# Substitutions in a nanobody against a Dyella BON domain protein

The target was a BON domain-containing protein from Dyella, and the binder was a nanobody of 122 residues.

Target sequence: MRLRMMAGLAIWVAGQALAFQAAPAPTHQAASQIHSSADAQLQASVRRAIANDASLSDAGHRVVVIVSDSAVVLRGRVQDDAEKSRIDMLVRSVSGVKEVTDELDVKQ

Starting nanobody: DVQLVESGGGLVQPGGSLRLSCAASGFTLSKFDMGWFRQAPGKEREFIGAIIASGDDTFYAVSVKGRFTISRDNSKNTLYLQMNSLRPEDTAVYYCAALRIDKDSSNHDFYWGQGTLVTVSS

Predicted complex (target, then binder):
């Protein structure tokens, strides 16, 4: 089960664990820039997911997204605990996100 | 031992309905924010919606709003996804997930289920 589930999950969520299958085209970049280019693409994807979620408040749409090595740091103020959870889960659904560090604060 | 097990997937015709279940063990489901995700063959994972631990508030992705309903039964430690007016594009493996926000940490508990296949086809 463990081996099959890991392989199946990796294949079915392939964009994250098998990025080497999902991103064969960008051989135009130097090896030292692959990491920062992939981070820039992931950051854009995460920001797009947040922007496209019409259920978020103006504050939720303004959260700061910082990406390094497939890890996402979220910062900013959000409306309530529900919005914090909504953004946390939404970001984890984006292909390529390995970890989330949730530094979102609920409004005072 | 934490476990989320989805069930209720299967073959259904367009326009039909299906109810998915997600049974939780090893933790109290009502203390977690619970969510549904799906992944169609060859596509990226998609967030469907969630239900919040405090107050049972729900929210949904635009693609399913009005057709899907998330609920839970705390006495059975089980999350549900009621899917109505199903379309072929709803064909996917459906996953539940559990998130517990720890106010004292930036790292939160997050668990995935194993998935259940839903096929919508004539």
């Amino acid at each position: 089960m463990r081996l099959r589930m890991m392989a199946g999950l990796a294949i079915w969520v392939a964009g994250q664990a098998l990025a080497f299958q999902a991103a064969p085209a960008p051989t135009h970049q130097a090896a030292s820039q692959i990491h920062s280019s992939a981070d820039a693409q992931l950051q854009a994807s995460v920001r797009r997911a947040i922007a496209n979620d019409a259920s978020l408040s103006d504050a939720g749409h303004r959260v700061v997204v910082i990406v390094s090595d497939s890890a996402v740091v979220l910062r900013g103020r959000v409306q309530d605990d529900a919005e914090k959870s909504r953004i946390d889960m939404l970001v984890r659904s984006v292909s390529g996100v390995k970890e989330v560090t949730d530094e979102l604060d609920v409004k005072q | 031992d934490v476990q989320l097990v989805e069930s209720g997937g299967g073959l259904v015709q367009p326009g039909g309905s299906l109810r998915l279940s997600c049974a939780a063990s090893g933790f109290t489901l009502s203390k977690f924010d619970m969510g549904w995700f799906r992944q169609a063959p060859g596509k990226e994972r998609e967030f469907i919606g969630a239900i919040i631990a405090s107050g049972d508030d729900t929210f949904y992705a635009v693609s399913v709003k009005g057709r899907f309903t998330i609920s839970r039964d705390n006495s059975k430690n089980t999350l549900y996804l009621q899917m109505n007016s199903l379309r072929p594009e709803d064909t996917a493996v459906y996953y539940c997930a559990a998130l517990r926000i720890d106010k004292d940490s930036s790292n939160h508990d997050f668990y995935w289920g194993q998935g259940t296949l839903v096929t919508v086809s004539s």

Residues are numbered sequentially along each chain, without an antibody numbering scheme. The site consisted mainly of a target helix, with hydrophobic M89 among polar and charged neighbours such as S85 and R92, and a nearby strand carrying D102. The nanobody met the helix with its three binding loops (CDR1, CDR2 and CDR3) and framework residues F37 and F47, while CDR3 also reached the strand.

All structures and changes in binding were computed, not measured. Each candidate was built on the running best, initially the starting nanobody.

## F110W

On this binder, F110W was predicted to loosen binding. In CDR3, F110 had rested against target R92, whose flat guanidinium group and long stem suit an aromatic partner. With tryptophan, the nanobody could not be placed reliably on the target. The larger ring may not have fitted, and phenylalanine was retained.

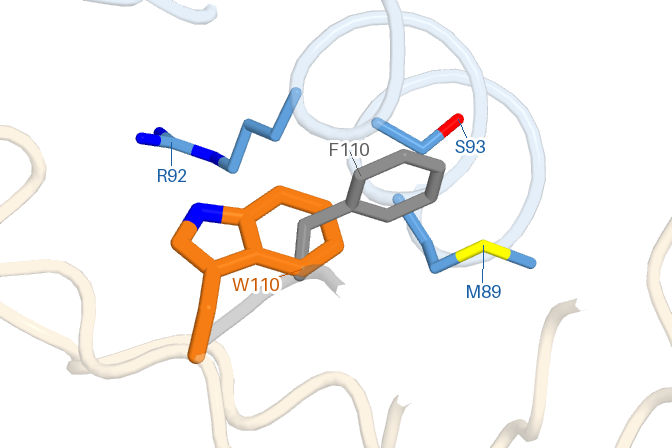
F110W is shown with the old side chain in gray, the new one in orange, and target M89, R92 and S93 in blue. In every panel, a dashed line is a polar contact in that particular model; the description keeps to bonds found in a majority of the models.

## F110Q

Per the model, F110Q probably left recognition of the target about intact. Glutamine held no lasting contact, and the binder shifted. Its F37 left target M89 and S93, and I52 moved from target A82 to R86, while binder F47 and A50 picked up target R92 and M89, respectively. These contacts may have compensated for the missing ring, but the running best stayed unchanged.

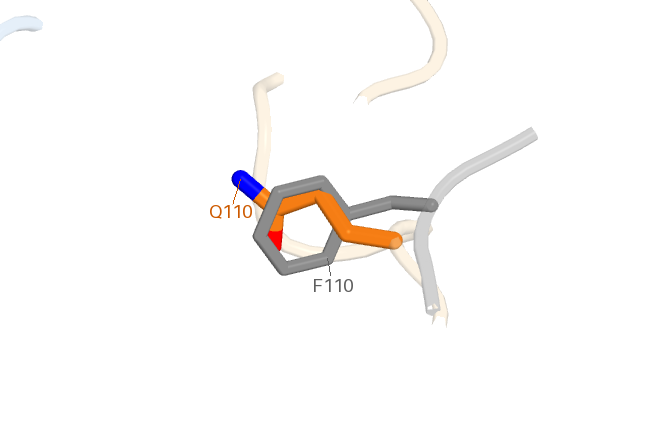
F110Q is shown with the old binder laid onto the new pose.

## I101D

In the I101D variant, predicted recognition was poorer than in the running best. The CDR3 isoleucine had lain against target K84, whereas aspartate gave no dependable binding arrangement. An acid beside a lysine might seem attractive, but target D88 and D102 were also close. Their repulsion, along with the loss of nonpolar surface, may have outweighed that attraction.

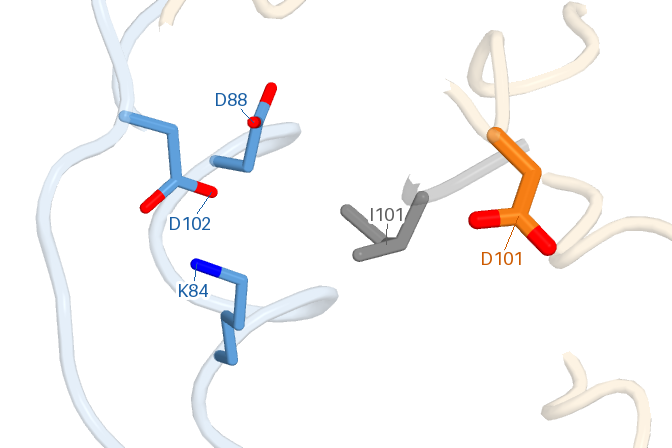
I101D is laid onto the earlier pose beside target K84, D88 and D102.

## I52P

Swapped into the running best, I52P impaired modelled binding. I52 in CDR2 had covered the small hydrophobic side chain of target A82, and with proline the binder's placement became uncertain. Proline has a shorter reach, restricts the backbone and lacks an amide hydrogen, so it may have disturbed both the contact and the loop.

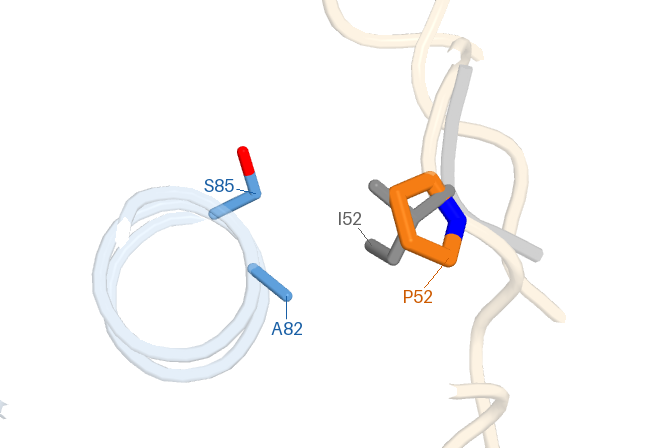
I52P is shown with target A82 and S85.

## L99Q

With L99Q, the binder was predicted to bind less tightly. L99 in CDR3 had nestled against target S85, D88 and M89, in the middle of the helix. The glutamine variant yielded no convincing complex. Although similar in size to leucine, glutamine carries an amide that is costly to bury without hydrogen-bond partners, a plausible penalty beside methionine.

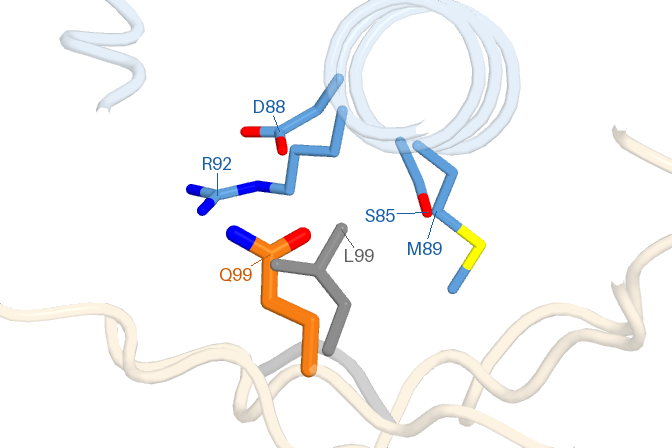
L99Q is laid onto the earlier pose beside target S85, D88, M89 and R92.

## I101T/S106G/H108S

The binder carrying I101T/S106G/H108S was expected to bind much like the running best. Its pose shifted, and T101 only grazed target D88 and D102, where isoleucine had leaned on target K84. G106 lacked the backbone hydrogen bond that serine had made to target D102, and binder K103 lost its salt bridge to target D81.

Meanwhile, position 108 exchanged its contacts with target D102 for a hydrogen bond to target R92. That bond may have offset the losses, although the individual effects could not be separated. The set was not carried forward.

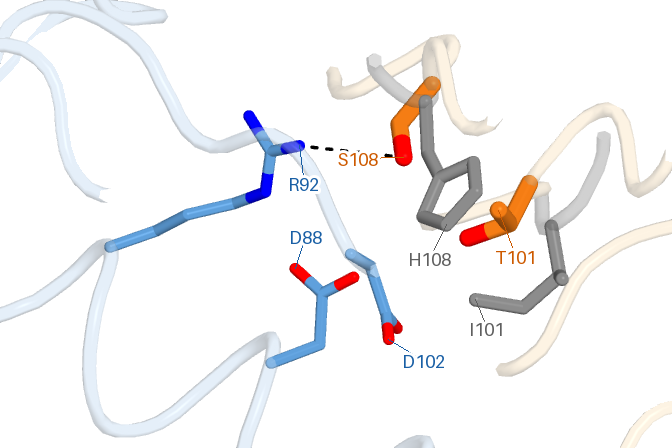
H108S and I101T are shown with target D88, R92 and D102, with the old binder laid onto the new pose.

## D33L

According to the model, D33L probably impaired recognition. D33 in CDR1 had sat against target S85 and formed a hydrogen bond with it. Leucine branches much as aspartate does, but its side chain cannot hydrogen-bond, and no reliable pose emerged. This suggested that the serine needed a polar partner despite its proximity to target M89.

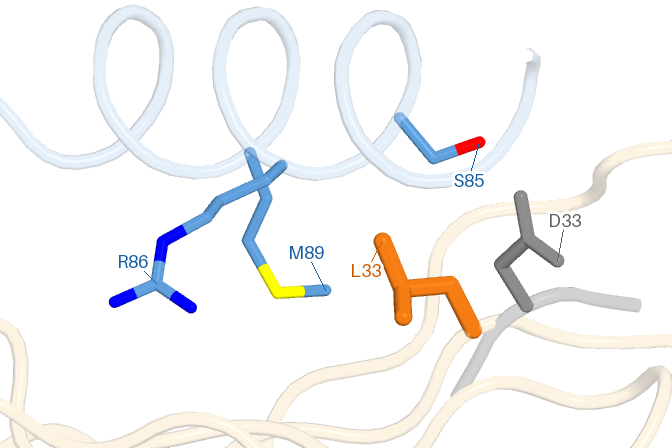
D33L is shown with target S85, R86 and M89.

## S106Y

In the S106Y variant, computed recognition improved over the running best. Tyrosine preserved the backbone-to-backbone hydrogen bond with target D102 and added packing along target T101, D102 and E103. Binder N107 also gained a hydrogen bond to target T101, although binder K103 lost its salt bridge to target D81. Broader contact with the strand apparently outweighed that loss, and this candidate became the running best.

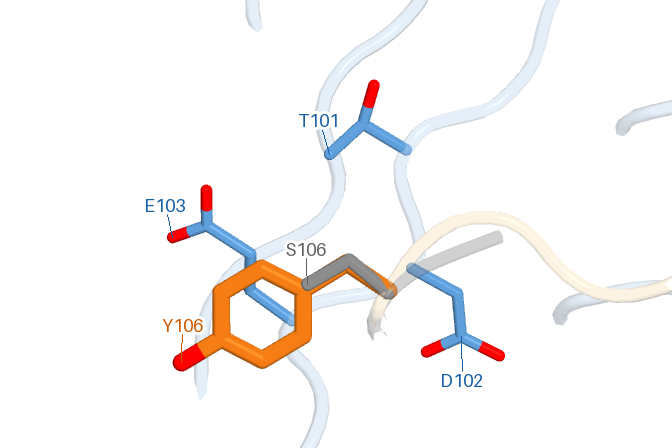
S106Y is shown with target T101, D102 and E103.

## D109I

Introduced into the running best, D109I severely impaired predicted binding. D109 in CDR3 had made no persistent contact with the target, yet the isoleucine variant had no well-defined placement. Direct contacts did not explain the result. The aspartate may have helped maintain the loop's shape.

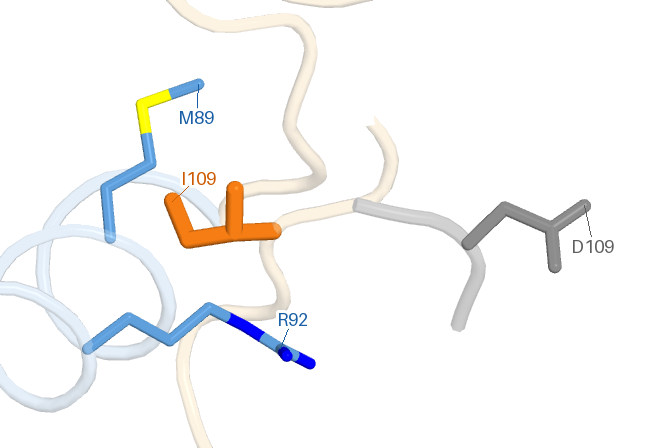
D109I is laid onto the earlier pose beside target M89 and R92.

## N107R

With N107R, the binder appeared in the model to bind more tightly. Asparagine's hydrogen bond to target T101 gave way to a salt bridge with target E99, and binder W112 came to rest against target R92. Arginine's length and positive charge probably suited it to reaching the glutamate. N107R joined S106Y in the running best.

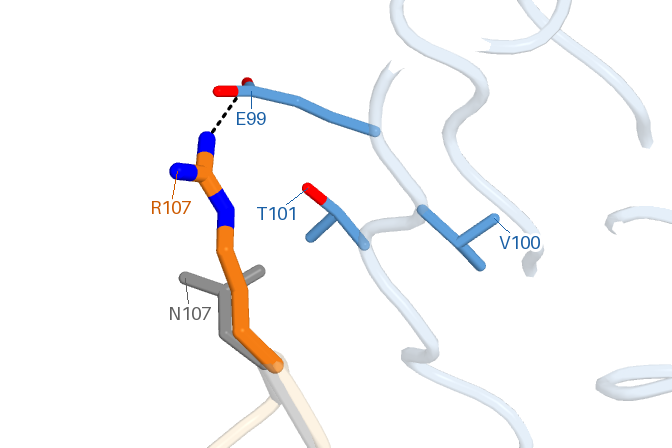
N107R is shown with target E99, V100 and T101.

## I101T

On this binder, I101T alone was predicted to loosen binding. Threonine lost isoleucine's packing against target K84 and found no stable replacement, while binder H108 lost its hydrogen bond to target D102. Both side chains branch near the backbone, so isoleucine's extra nonpolar reach probably mattered. In the earlier triple substitution, the accompanying changes may have masked this cost. Isoleucine was kept.

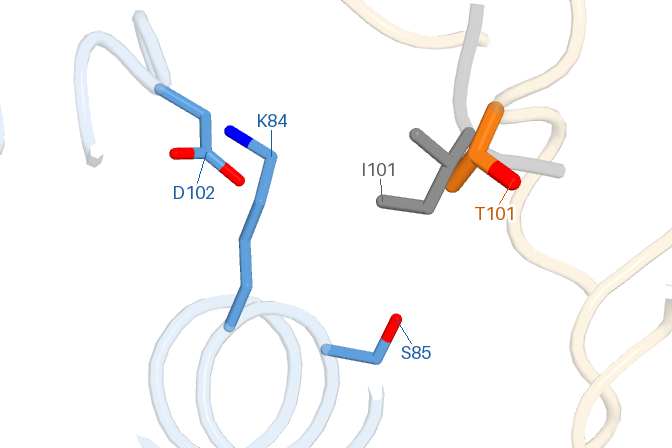
I101T is shown with target K84, S85 and D102.

## F110N

Per the model, F110N probably impaired recognition by a large margin. In the running best, F110 lay against both target M89 and R92, and its replacement left no trustworthy pose. Small, polar asparagine presumably could not cover that surface. Glutamine had been tolerated, but it is longer, was tried in an earlier design and came with a rearranged interface.

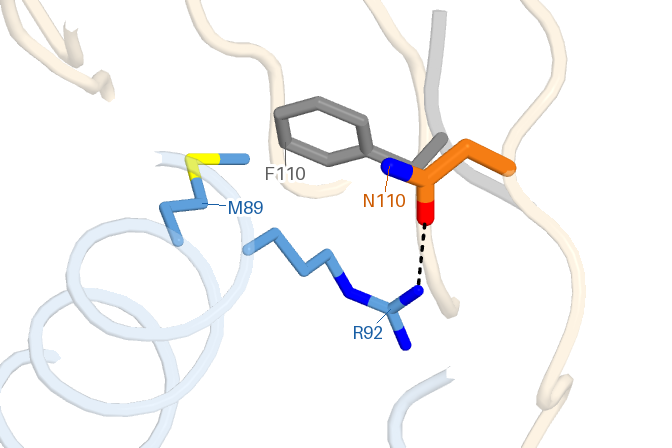
F110N is shown with target M89 and R92.

## D102P

In the binder's D102P variant, predicted recognition was far poorer than in the running best. Neither side chain at this CDR3 position engaged the target steadily. Nevertheless, binder Y106 and H108 both lost their hydrogen bonds to the target's own D102, and Y106 came away from target T101. H108 turned to target R92 instead. Proline had probably reshaped the loop and spoiled its alignment with the strand.

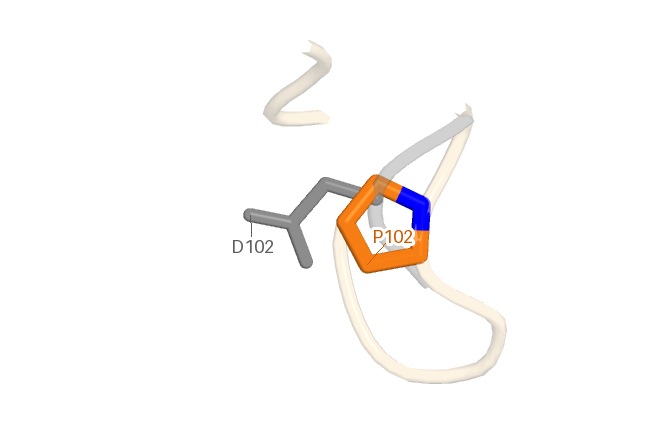
The binder's D102P substitution is shown in close-up.

## G35Y

Placed in the running best, G35Y greatly weakened computed binding. G35 in CDR1 had only brushed target M89, and with tyrosine no credible complex was found. Because glycine has no side chain, it may have left the room that the methionine needed, which a bulky ring would have filled.

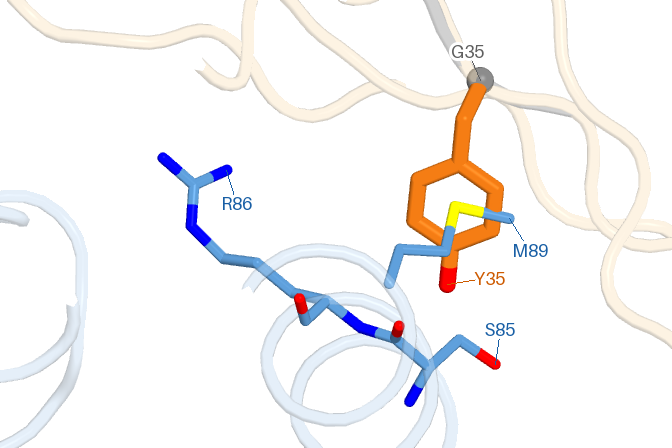
G35Y is laid onto the earlier pose beside target S85, R86 and M89.

## D57R/Y106G/H108T

With D57R/Y106G/H108T, the binder was predicted to hold the target more tightly. In CDR2, D57 had lacked a steady partner, whereas arginine formed a salt bridge with target D80 and lay against A82, bringing positive charge to an acidic end of the helix. G106 gave up tyrosine's packing but kept the backbone bond to target D102. T108 replaced histidine's contacts with that aspartate by hydrogen bonds to target R92 and the backbone of target V100.

Elsewhere, binder F59 gained contact with target S85 and binder I101 with target D102, while F47 parted from target R86. No single substitution could be credited, and all three entered the running best.

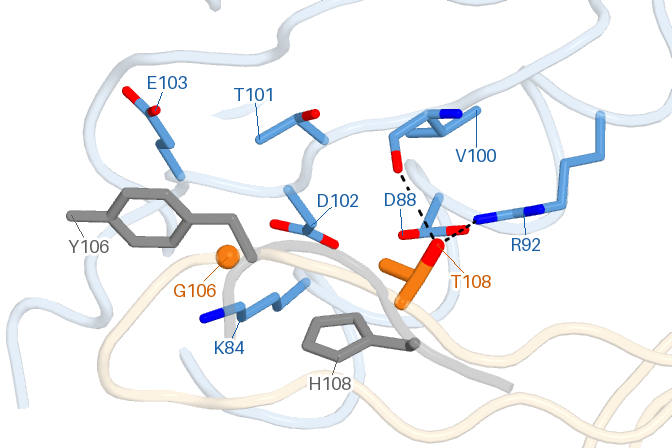
Y106G and H108T are shown with target residues including R92, V100, T101 and D102.

## D102P with G106 and T108 in place

On the updated binder, D102P was predicted to loosen binding greatly. As before, neither aspartate nor proline held a target contact, but the backbone bond from position 106 to target D102 disappeared. Losing this bond with either tyrosine or glycine at 106 supported the inference that proline distorted CDR3.

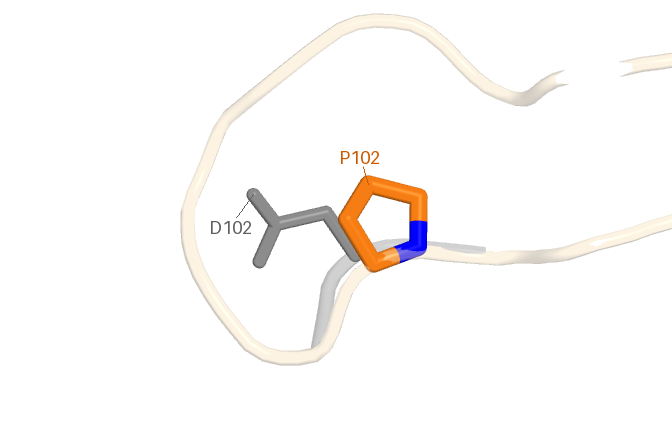
D102P is shown in the binder's CDR3.

## I52L/I101T/T108E

In the I52L/I101T/T108E variant, modelled recognition was much poorer. L52 touched target D81 as well as A82, but T101 lost the packing against target K84 and D102, and E108 lost threonine's hydrogen bonds to target R92 and V100. The binder shifted, gaining framework contacts with target S55, R86 and L90. However, its F47 left target M89, F59 left target S85, and G106 lost its backbone bond to the strand.

Glutamate may have been too long or too negative for a position near target D102. Since I101T had also been unfavorable alone, the loss could not be assigned to one substitution. The set was discarded.

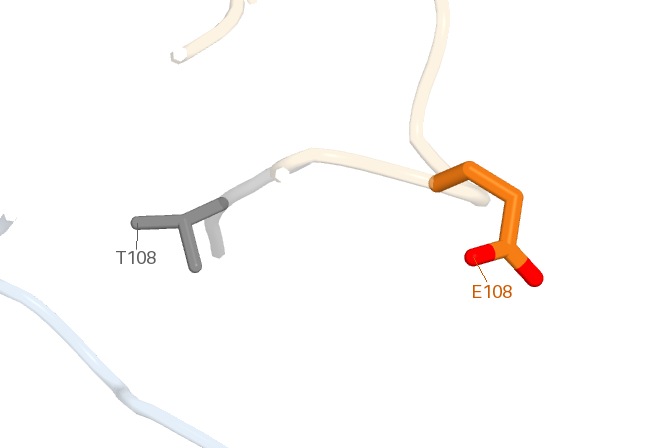
T108E is shown with the old binder laid onto the new pose.

## D57R/S106G/N107R/H108T

The best design overall carried D57R/S106G/N107R/H108T relative to the start. It was predicted to bind far better than the starting nanobody, and its interface was modelled with confidence.

Final nanobody: DVQLVESGGGLVQPGGSLRLSCAASGFTLSKFDMGWFRQAPGKEREFIGAIIASGDRTFYAVSVKGRFTISRDNSKNTLYLQMNSLRPEDTAVYYCAALRIDKDSGRTDFYWGQGTLVTVSS

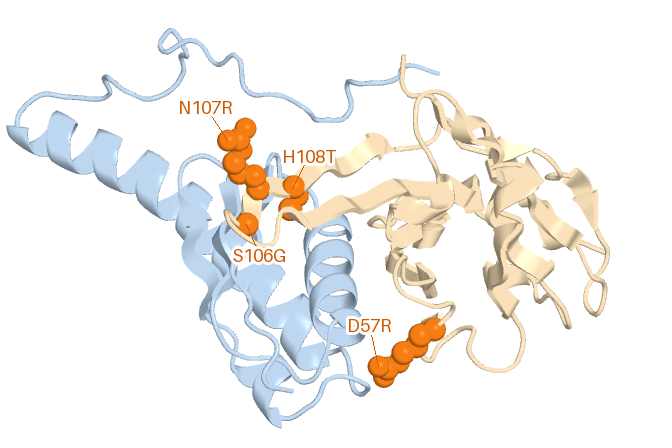
The final complex is shown with the target in pale blue, the binder in pale orange, and the side chains that differ from the start as orange spheres.

Against the target helix, the predictions favored a largely hydrophobic surface. Binder F37, F47, A50 and L99 surrounded target M89, while I52 and F59 covered target A82, I101 met target K84, and F110 met target R92. Within this surface, they preferred a hydrogen-bonding D33 opposite target S85 and the space left by G35.

At the edges, the favored designs placed arginines at binder positions 57 and 107, near target acids, although only the bridge from R57 to target D80 appeared in the final interface. They also paired the backbone at 106 with target D102, using either tyrosine or glycine, and the best had a short hydroxyl side chain at 108 linking target R92 and V100.

The predictions argued against proline at binder positions 52 and 102, added bulk at 35 and 110, polar replacements at 99 and 101, asparagine at 110, and hydrophobic replacements for D33 or D109. Some of the largest predicted losses came at positions with little or no target contact, so preserving the shape of CDR3 and the room around target M89 appeared to matter as much as adding contacts.